A surface that mixes charged side chains with exposed nonpolar ones sets a binder two tasks at once: it must cover the greasy parts while leaving no buried charge without a partner. The site considered here, on a bacterial SnoaL-like domain-containing protein, posed that problem to a nanobody. All structures and effects on binding described below were computed, and none should be taken as a laboratory result.

Target sequence: METTQIEAKAKEFIDALHALEQGRADDANQLAALFAQNATLRNAALDNKEAEIKGADQILRFWIEYKETLGEVFSRFHHVIASDKAAGLFWTTTGVNPAGEAVNYHGSTLLQFGSEGKIEFFRGYYDTRELVVKSDS

Starting nanobody: QVQLQESGGGLVQPGGSLRLSCAASGTSVRDNAMGWYRQAPGKERELVASIMSDGTIFYAESVEGRFTISRDNVKNTLYLQMNSLKPEDTAMYYCRDIEKFSWGQGTQVTVSS

Predicted starting complex, target first:
């Protein structure tokens, strides 16, 4: 796909994520619909960083859990960088989780697209050490 | 420091219209995601409408087609045009800077015959 088409697909993901973040858990359906039936997803929040989630049903459950775990958050996307098959998204997420605790972290997301414009691979990257103070510099 | 001042609430008959305003300082309605929320007595606060920095707009299903969110970047003011008001729209309405988690004090909207 052309780079501008990949940018537009990345925007669709961003809009669907914003809808989920502002809405309810069932808004995860429209976000999950952007993924291919056989898509894979990896995210640092999974209990095993090497674990993959595969398939539409599991990806929908992941996004429902995202909403339920993080609660009311907002992701600001600072940069979107696109190639002819992938987008890199760079973001900061802030908010308050359901326990009333502050959420504030940043990271990046890799989206890889199939020929039909569905997401075939998603990888979220963030530094979990932002949740722990480091003193080595 | 973010300060948000809502105005324009009041008593209106079913089917009527109101326009809410939110004057902002210490933030930019252009640069930050901004929103309107409401809370009816005994209910949780809920999103009514939001506008992202790039102009993307979201509405709750219960108000879509009846309410319009907008902003004036020069006046640094957020608006909510509320048409075809129903008794179910009765609530305290709050302006919010979504990214800074800042709230106004609210303006009451009451829809009753």

Residues are numbered sequentially along each chain, without an antibody numbering scheme. The target presented a helical face bearing K11, D15, H18, A19 and Q22, beside strands bearing E72, F74, R76 and T94. In the starting model, the nanobody's CDR2 lay mainly against the helix, while CDR1 and CDR3 met the strands. Each mutant was made from the running best, initially this design, and compared with it. All changes were in the nanobody.

I98N, in CDR3, was predicted to be strongly deleterious. The isoleucine had rested against the target's F74, and with asparagine the complex could not be modelled reliably. A polar amide probably made a poor substitute for hydrocarbon beside an aromatic ring.

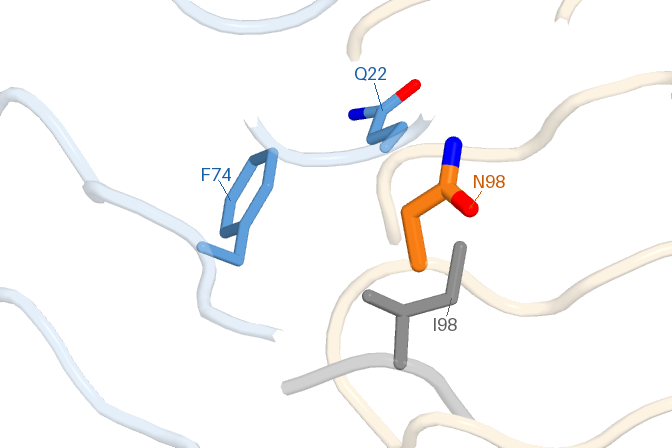
I98N is shown near the target's Q22 and F74, with the old side chain gray, the new one orange and target residues blue. In every panel, a dashed line is a polar contact in that particular model; the text follows the consensus of the predictions, so the two can differ.

The CDR2 change F58R was predicted to be deleterious. The phenyl ring had lain across D15, H18 and A19 of the target helix, whereas arginine kept only A19, and the nanobody's L47 also lost touch with the target's Q22. A flexible, charged chain apparently covered the helix less well than a ring.

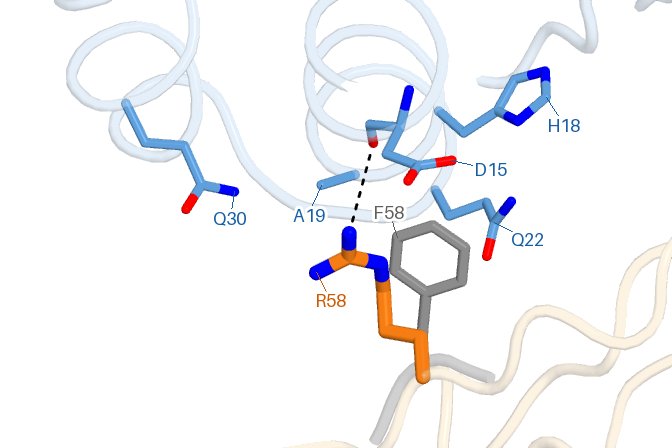
F58R is shown with the target's D15, H18, A19, Q22 and Q30.

For N32G, in CDR1, the prediction was strongly deleterious. The asparagine had only grazed the target's R76, yet the mutant had no dependable docked structure. So light a contact does not explain the result, though glycine may have loosened the loop.

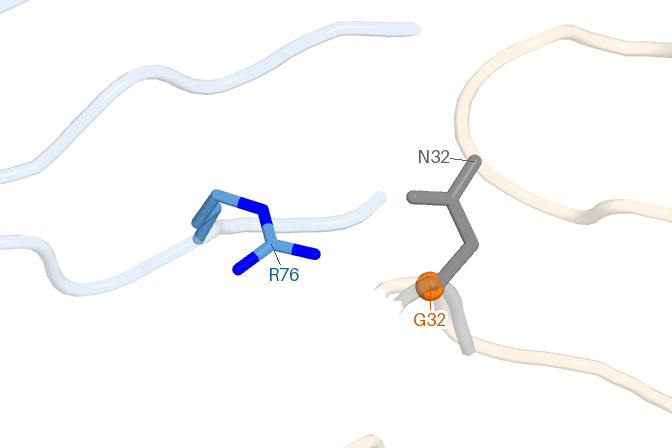
N32G, overlaid on the earlier pose, is shown beside the target's R76.

I98L was predicted to be neutral, and the running best stayed as it was. Leucine brushed the target's F74 and Q22 only lightly, but Q22 gained a backbone hydrogen bond from the nanobody's Y37 and a contact with its F58. Together with I98N, this suggested that nonpolar character mattered more here than exact branching.

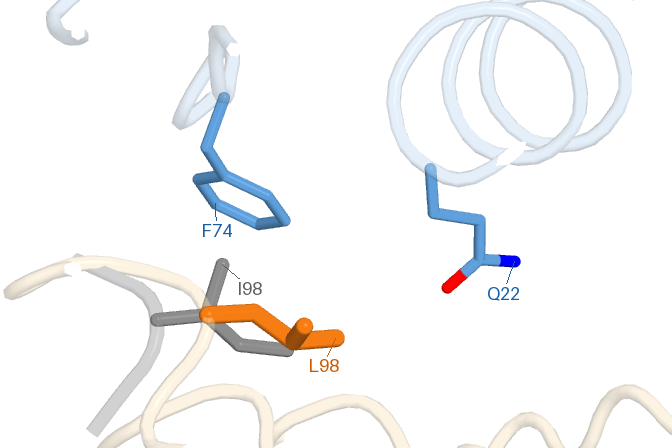
I98L is shown with the target's Q22 and F74.

F101S, in CDR3, was predicted to be beneficial and became the running best. The phenylalanine had leaned on the target's T94 and G95, while serine made no lasting contact. Elsewhere, the nanobody's E99 settled against R76, and its F58 traded H18 for Q22. Removing a bulky ring may have let the rest of the interface seat better.

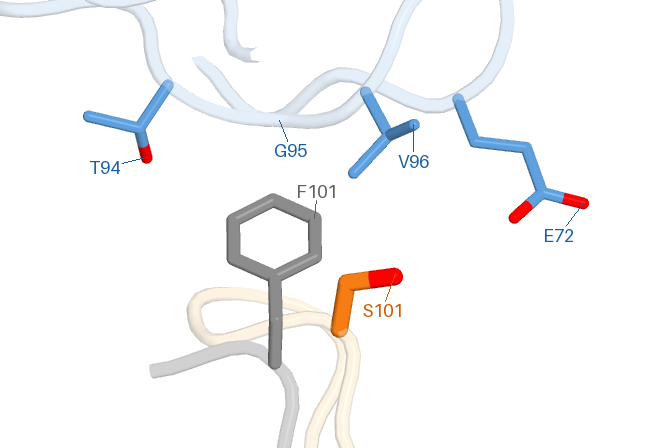
F101S is shown with the target's E72, T94, G95 and V96.

Together, N32Y in CDR1 and R96I in CDR3 were predicted to be strongly deleterious. The first put a large ring where asparagine had skimmed the target's R76, and the second removed the arginine that paired with its E72. No trustworthy complex emerged, and this mutant could not apportion the blame.

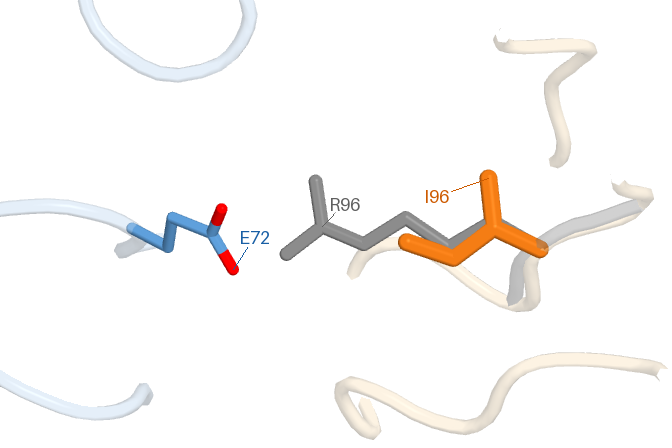
R96I, overlaid on the earlier pose, is shown beside the target's E72.

N32D was predicted to be deleterious. Aspartate, like asparagine, made only glancing contact with the target's R76 and formed no salt bridge, while the nanobody's E99 lost its close packing against that arginine. Since both glycine and aspartate fared worse, the amide may have helped to shape CDR1.

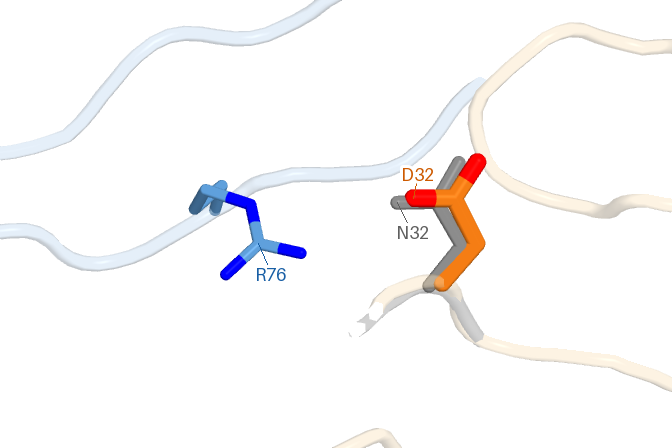
N32D is shown beside the target's R76.

A strongly deleterious effect was predicted for R96V. Valine could not replace the salt bridge to the target's E72, and the model no longer placed the nanobody with any certainty. The lost charge pair was one plausible cause, and disturbance of the base of CDR3 was another. Either might also have sufficed in the R96I double mutant.

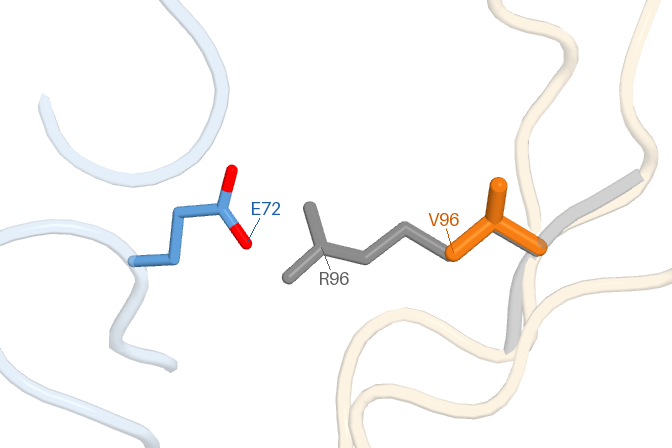
R96V, overlaid on the earlier pose, is shown beside the target's E72.

In CDR2, D54S was predicted to be deleterious. The aspartate had formed a salt bridge with the target's K11. Serine instead touched and hydrogen-bonded to E12, with the nanobody in a different pose, suggesting that the charge pair had helped fix its position along the helix.

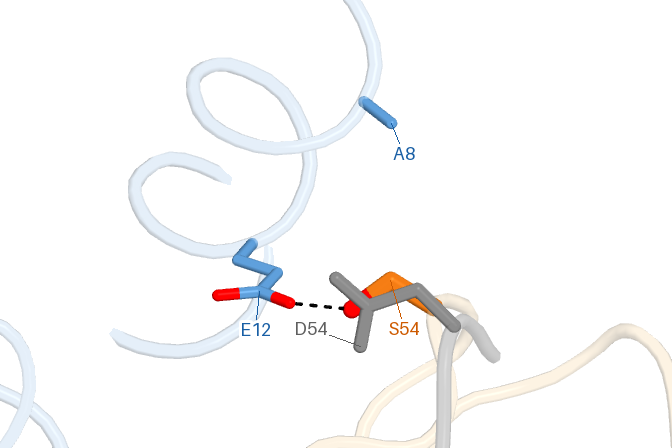
D54S is shown with the target's A8 and E12, the old binder overlaid on the new pose.

F58K came out as strongly deleterious in the prediction. Of the ring's contacts with the target's D15, A19 and Q22, lysine retained only A19. The nanobody's I98 reached Q22, but its L47 lost that residue and its E99 packed less closely with R76. Like arginine, lysine gained no salt bridge to D15 in return for the missing ring.

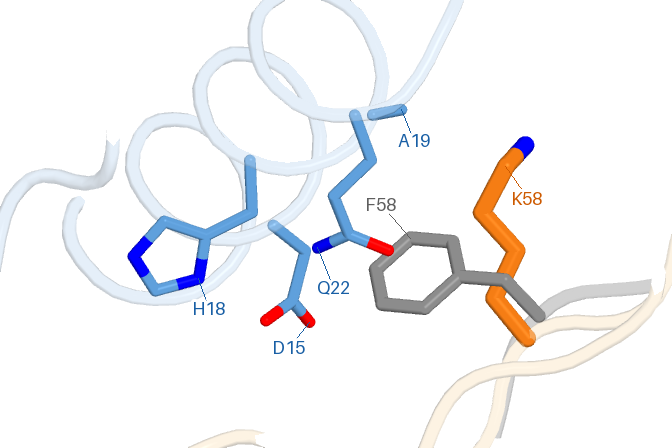
F58K is shown with the target's D15, H18, A19 and Q22.

The CDR2 pair G55E and T56L was predicted to be strongly deleterious. The glycine had made no persistent contact, while the threonine had hydrogen-bonded to the target's K11, and the mutant's placement was unreliable. Leucine lacks the hydroxyl for that bond, and replacing glycine can strain a turn, so either change could have been responsible.

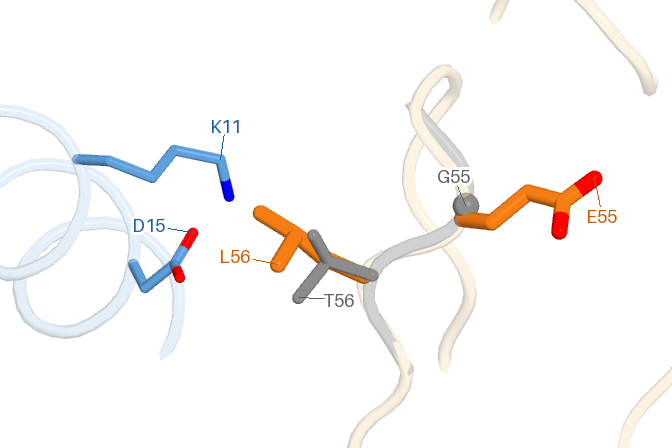
G55E and T56L, overlaid on the earlier pose, are shown with the target's K11 and D15.

D31E in CDR1 and S53D in CDR2 were jointly predicted to be beneficial, and both were carried forward. Position 31 kept its backbone hydrogen bond to the target's R76. At position 53, where serine had scarcely reached R76, aspartate formed a salt bridge with it and nestled against both R76 and F74. The new charge pair was an attractive explanation, although neither change was tested alone.

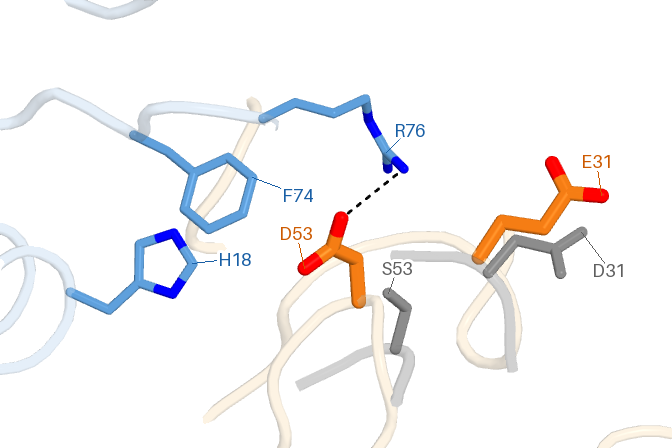
D31E and S53D are shown with the target's H18, F74 and R76.

Lengthening adjacent CDR2 acids, through D53E and D54E, was predicted to be strongly deleterious. The salt bridges to the target's R76 and K11 survived, and position 54 remained near the like charge of D15. Only position 53's contact with F74 disappeared, which hardly accounted for so large an effect. The longer side chains may have fitted poorly or cost more to immobilize.

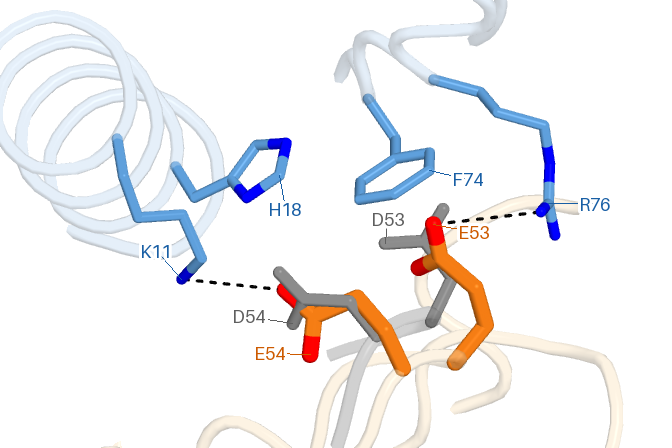
D53E and D54E are shown with the target's K11, H18, F74 and R76.

T56I in CDR2, combined with E99R in CDR3, was predicted to be strongly deleterious. The threonine had bonded to the target's K11, while the glutamate had lain against F74, paired with R76 and made a backbone hydrogen bond to T94. The mutant gave no credible docking. Loss of the hydroxyl or a positive charge facing R76 could each have contributed.

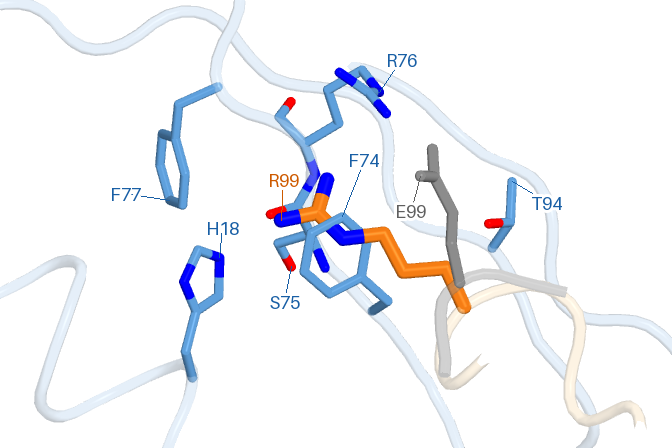
E99R, overlaid on the earlier pose, is shown with the target's H18, F74, S75, R76, F77 and T94.

The CDR2 change M52Q was predicted to be beneficial and joined the running best. Methionine had rested on the target's H18, whereas glutamine hydrogen-bonded to Q22. The gain came even though the nanobody's D53 lost its packing against F74 and R76, and its R96 lost the salt bridge to E72. Pairing amide with amide probably suited this spot, and R96 evidently could be useful without that particular bridge.

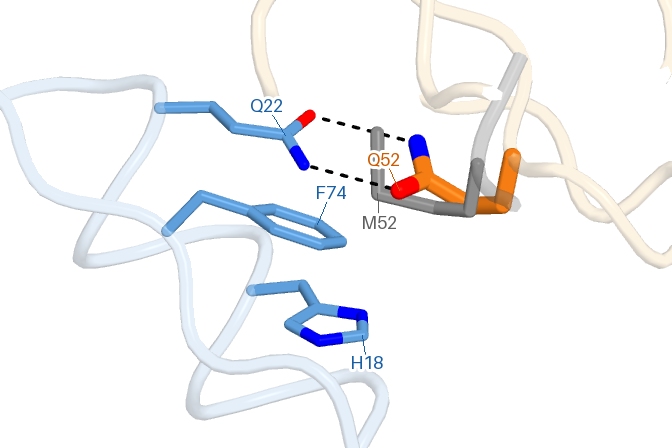
M52Q is shown with the target's H18, Q22 and F74.

E99V was predicted to be strongly deleterious. The glutamate had both covered the target's F74 and paired with R76, and with valine no reliable complex was found. A short nonpolar side chain apparently could not stand in for one combining reach with negative charge.

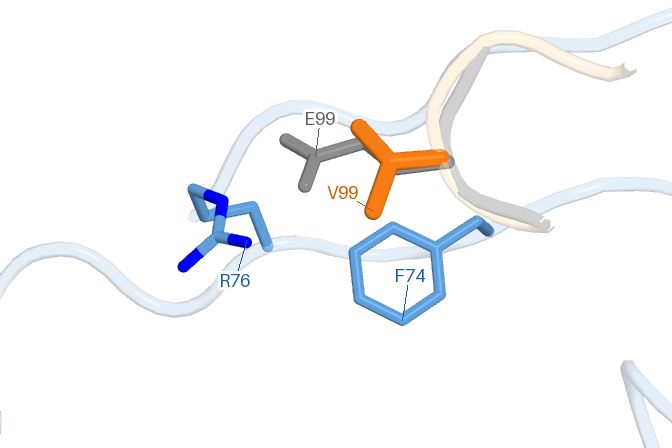
E99V, overlaid on the earlier pose, is shown with the target's F74 and R76.

For F58V with E99H, the predicted effect was strongly deleterious. Valine removed the ring spanning the target's D15, H18, A19 and Q22, while histidine replaced the acid that met F74 and R76. The binding mode became uncertain. The changes could not be separated, but each position had already responded badly to replacement on its own.

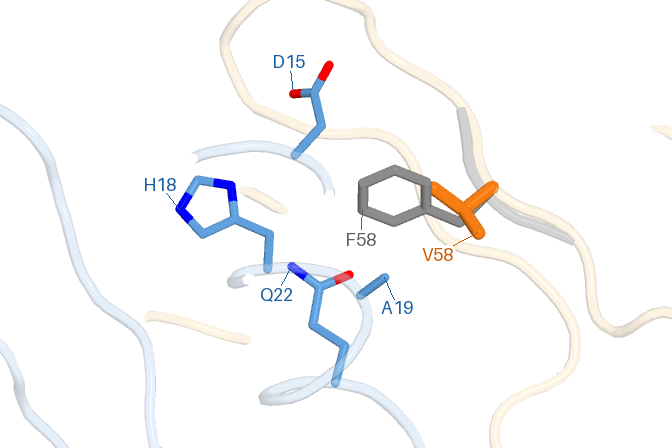
F58V, overlaid on the earlier pose, is shown with the target's D15, H18, A19 and Q22.

The best design overall carried D31E, M52Q, S53D and F101S. It was predicted to be far better than the start, and its interface was modelled with confidence.

Final nanobody: QVQLQESGGGLVQPGGSLRLSCAASGTSVRENAMGWYRQAPGKERELVASIQDDGTIFYAESVEGRFTISRDNVKNTLYLQMNSLKPEDTAMYYCRDIEKSSWGQGTQVTVSS

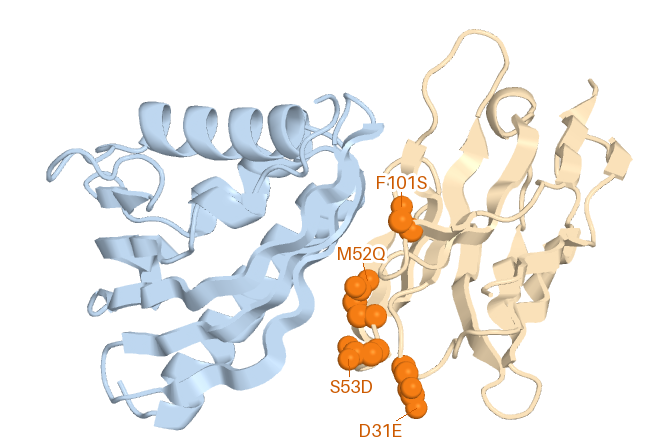
The whole final complex is shown with the target pale blue, the nanobody pale orange and the changed side chains as orange spheres.

Against this target, the predictions favored acids facing the basic residues: the nanobody's D53 and E99 at R76, and its D54, supported by T56, at K11. They favored nonpolar cover for the target's F74, from A33, an aliphatic residue at 98 and the stem of E99, along with the F58 ring across the helix. The target's Q22 took hydrogen bonds from Y37, S50 and Q52. Framework R45 and E46 paired with the target's E72 and R24 in the final model, though neither was varied.

The predictions also favored serine over phenylalanine at nanobody position 101, and keeping N32 and R96 despite their sparse contacts. They argued against a basic side chain at 58, a polar amide at 98, removing the acid at 54 or 99, and lengthening the aspartates at 53 and 54 together.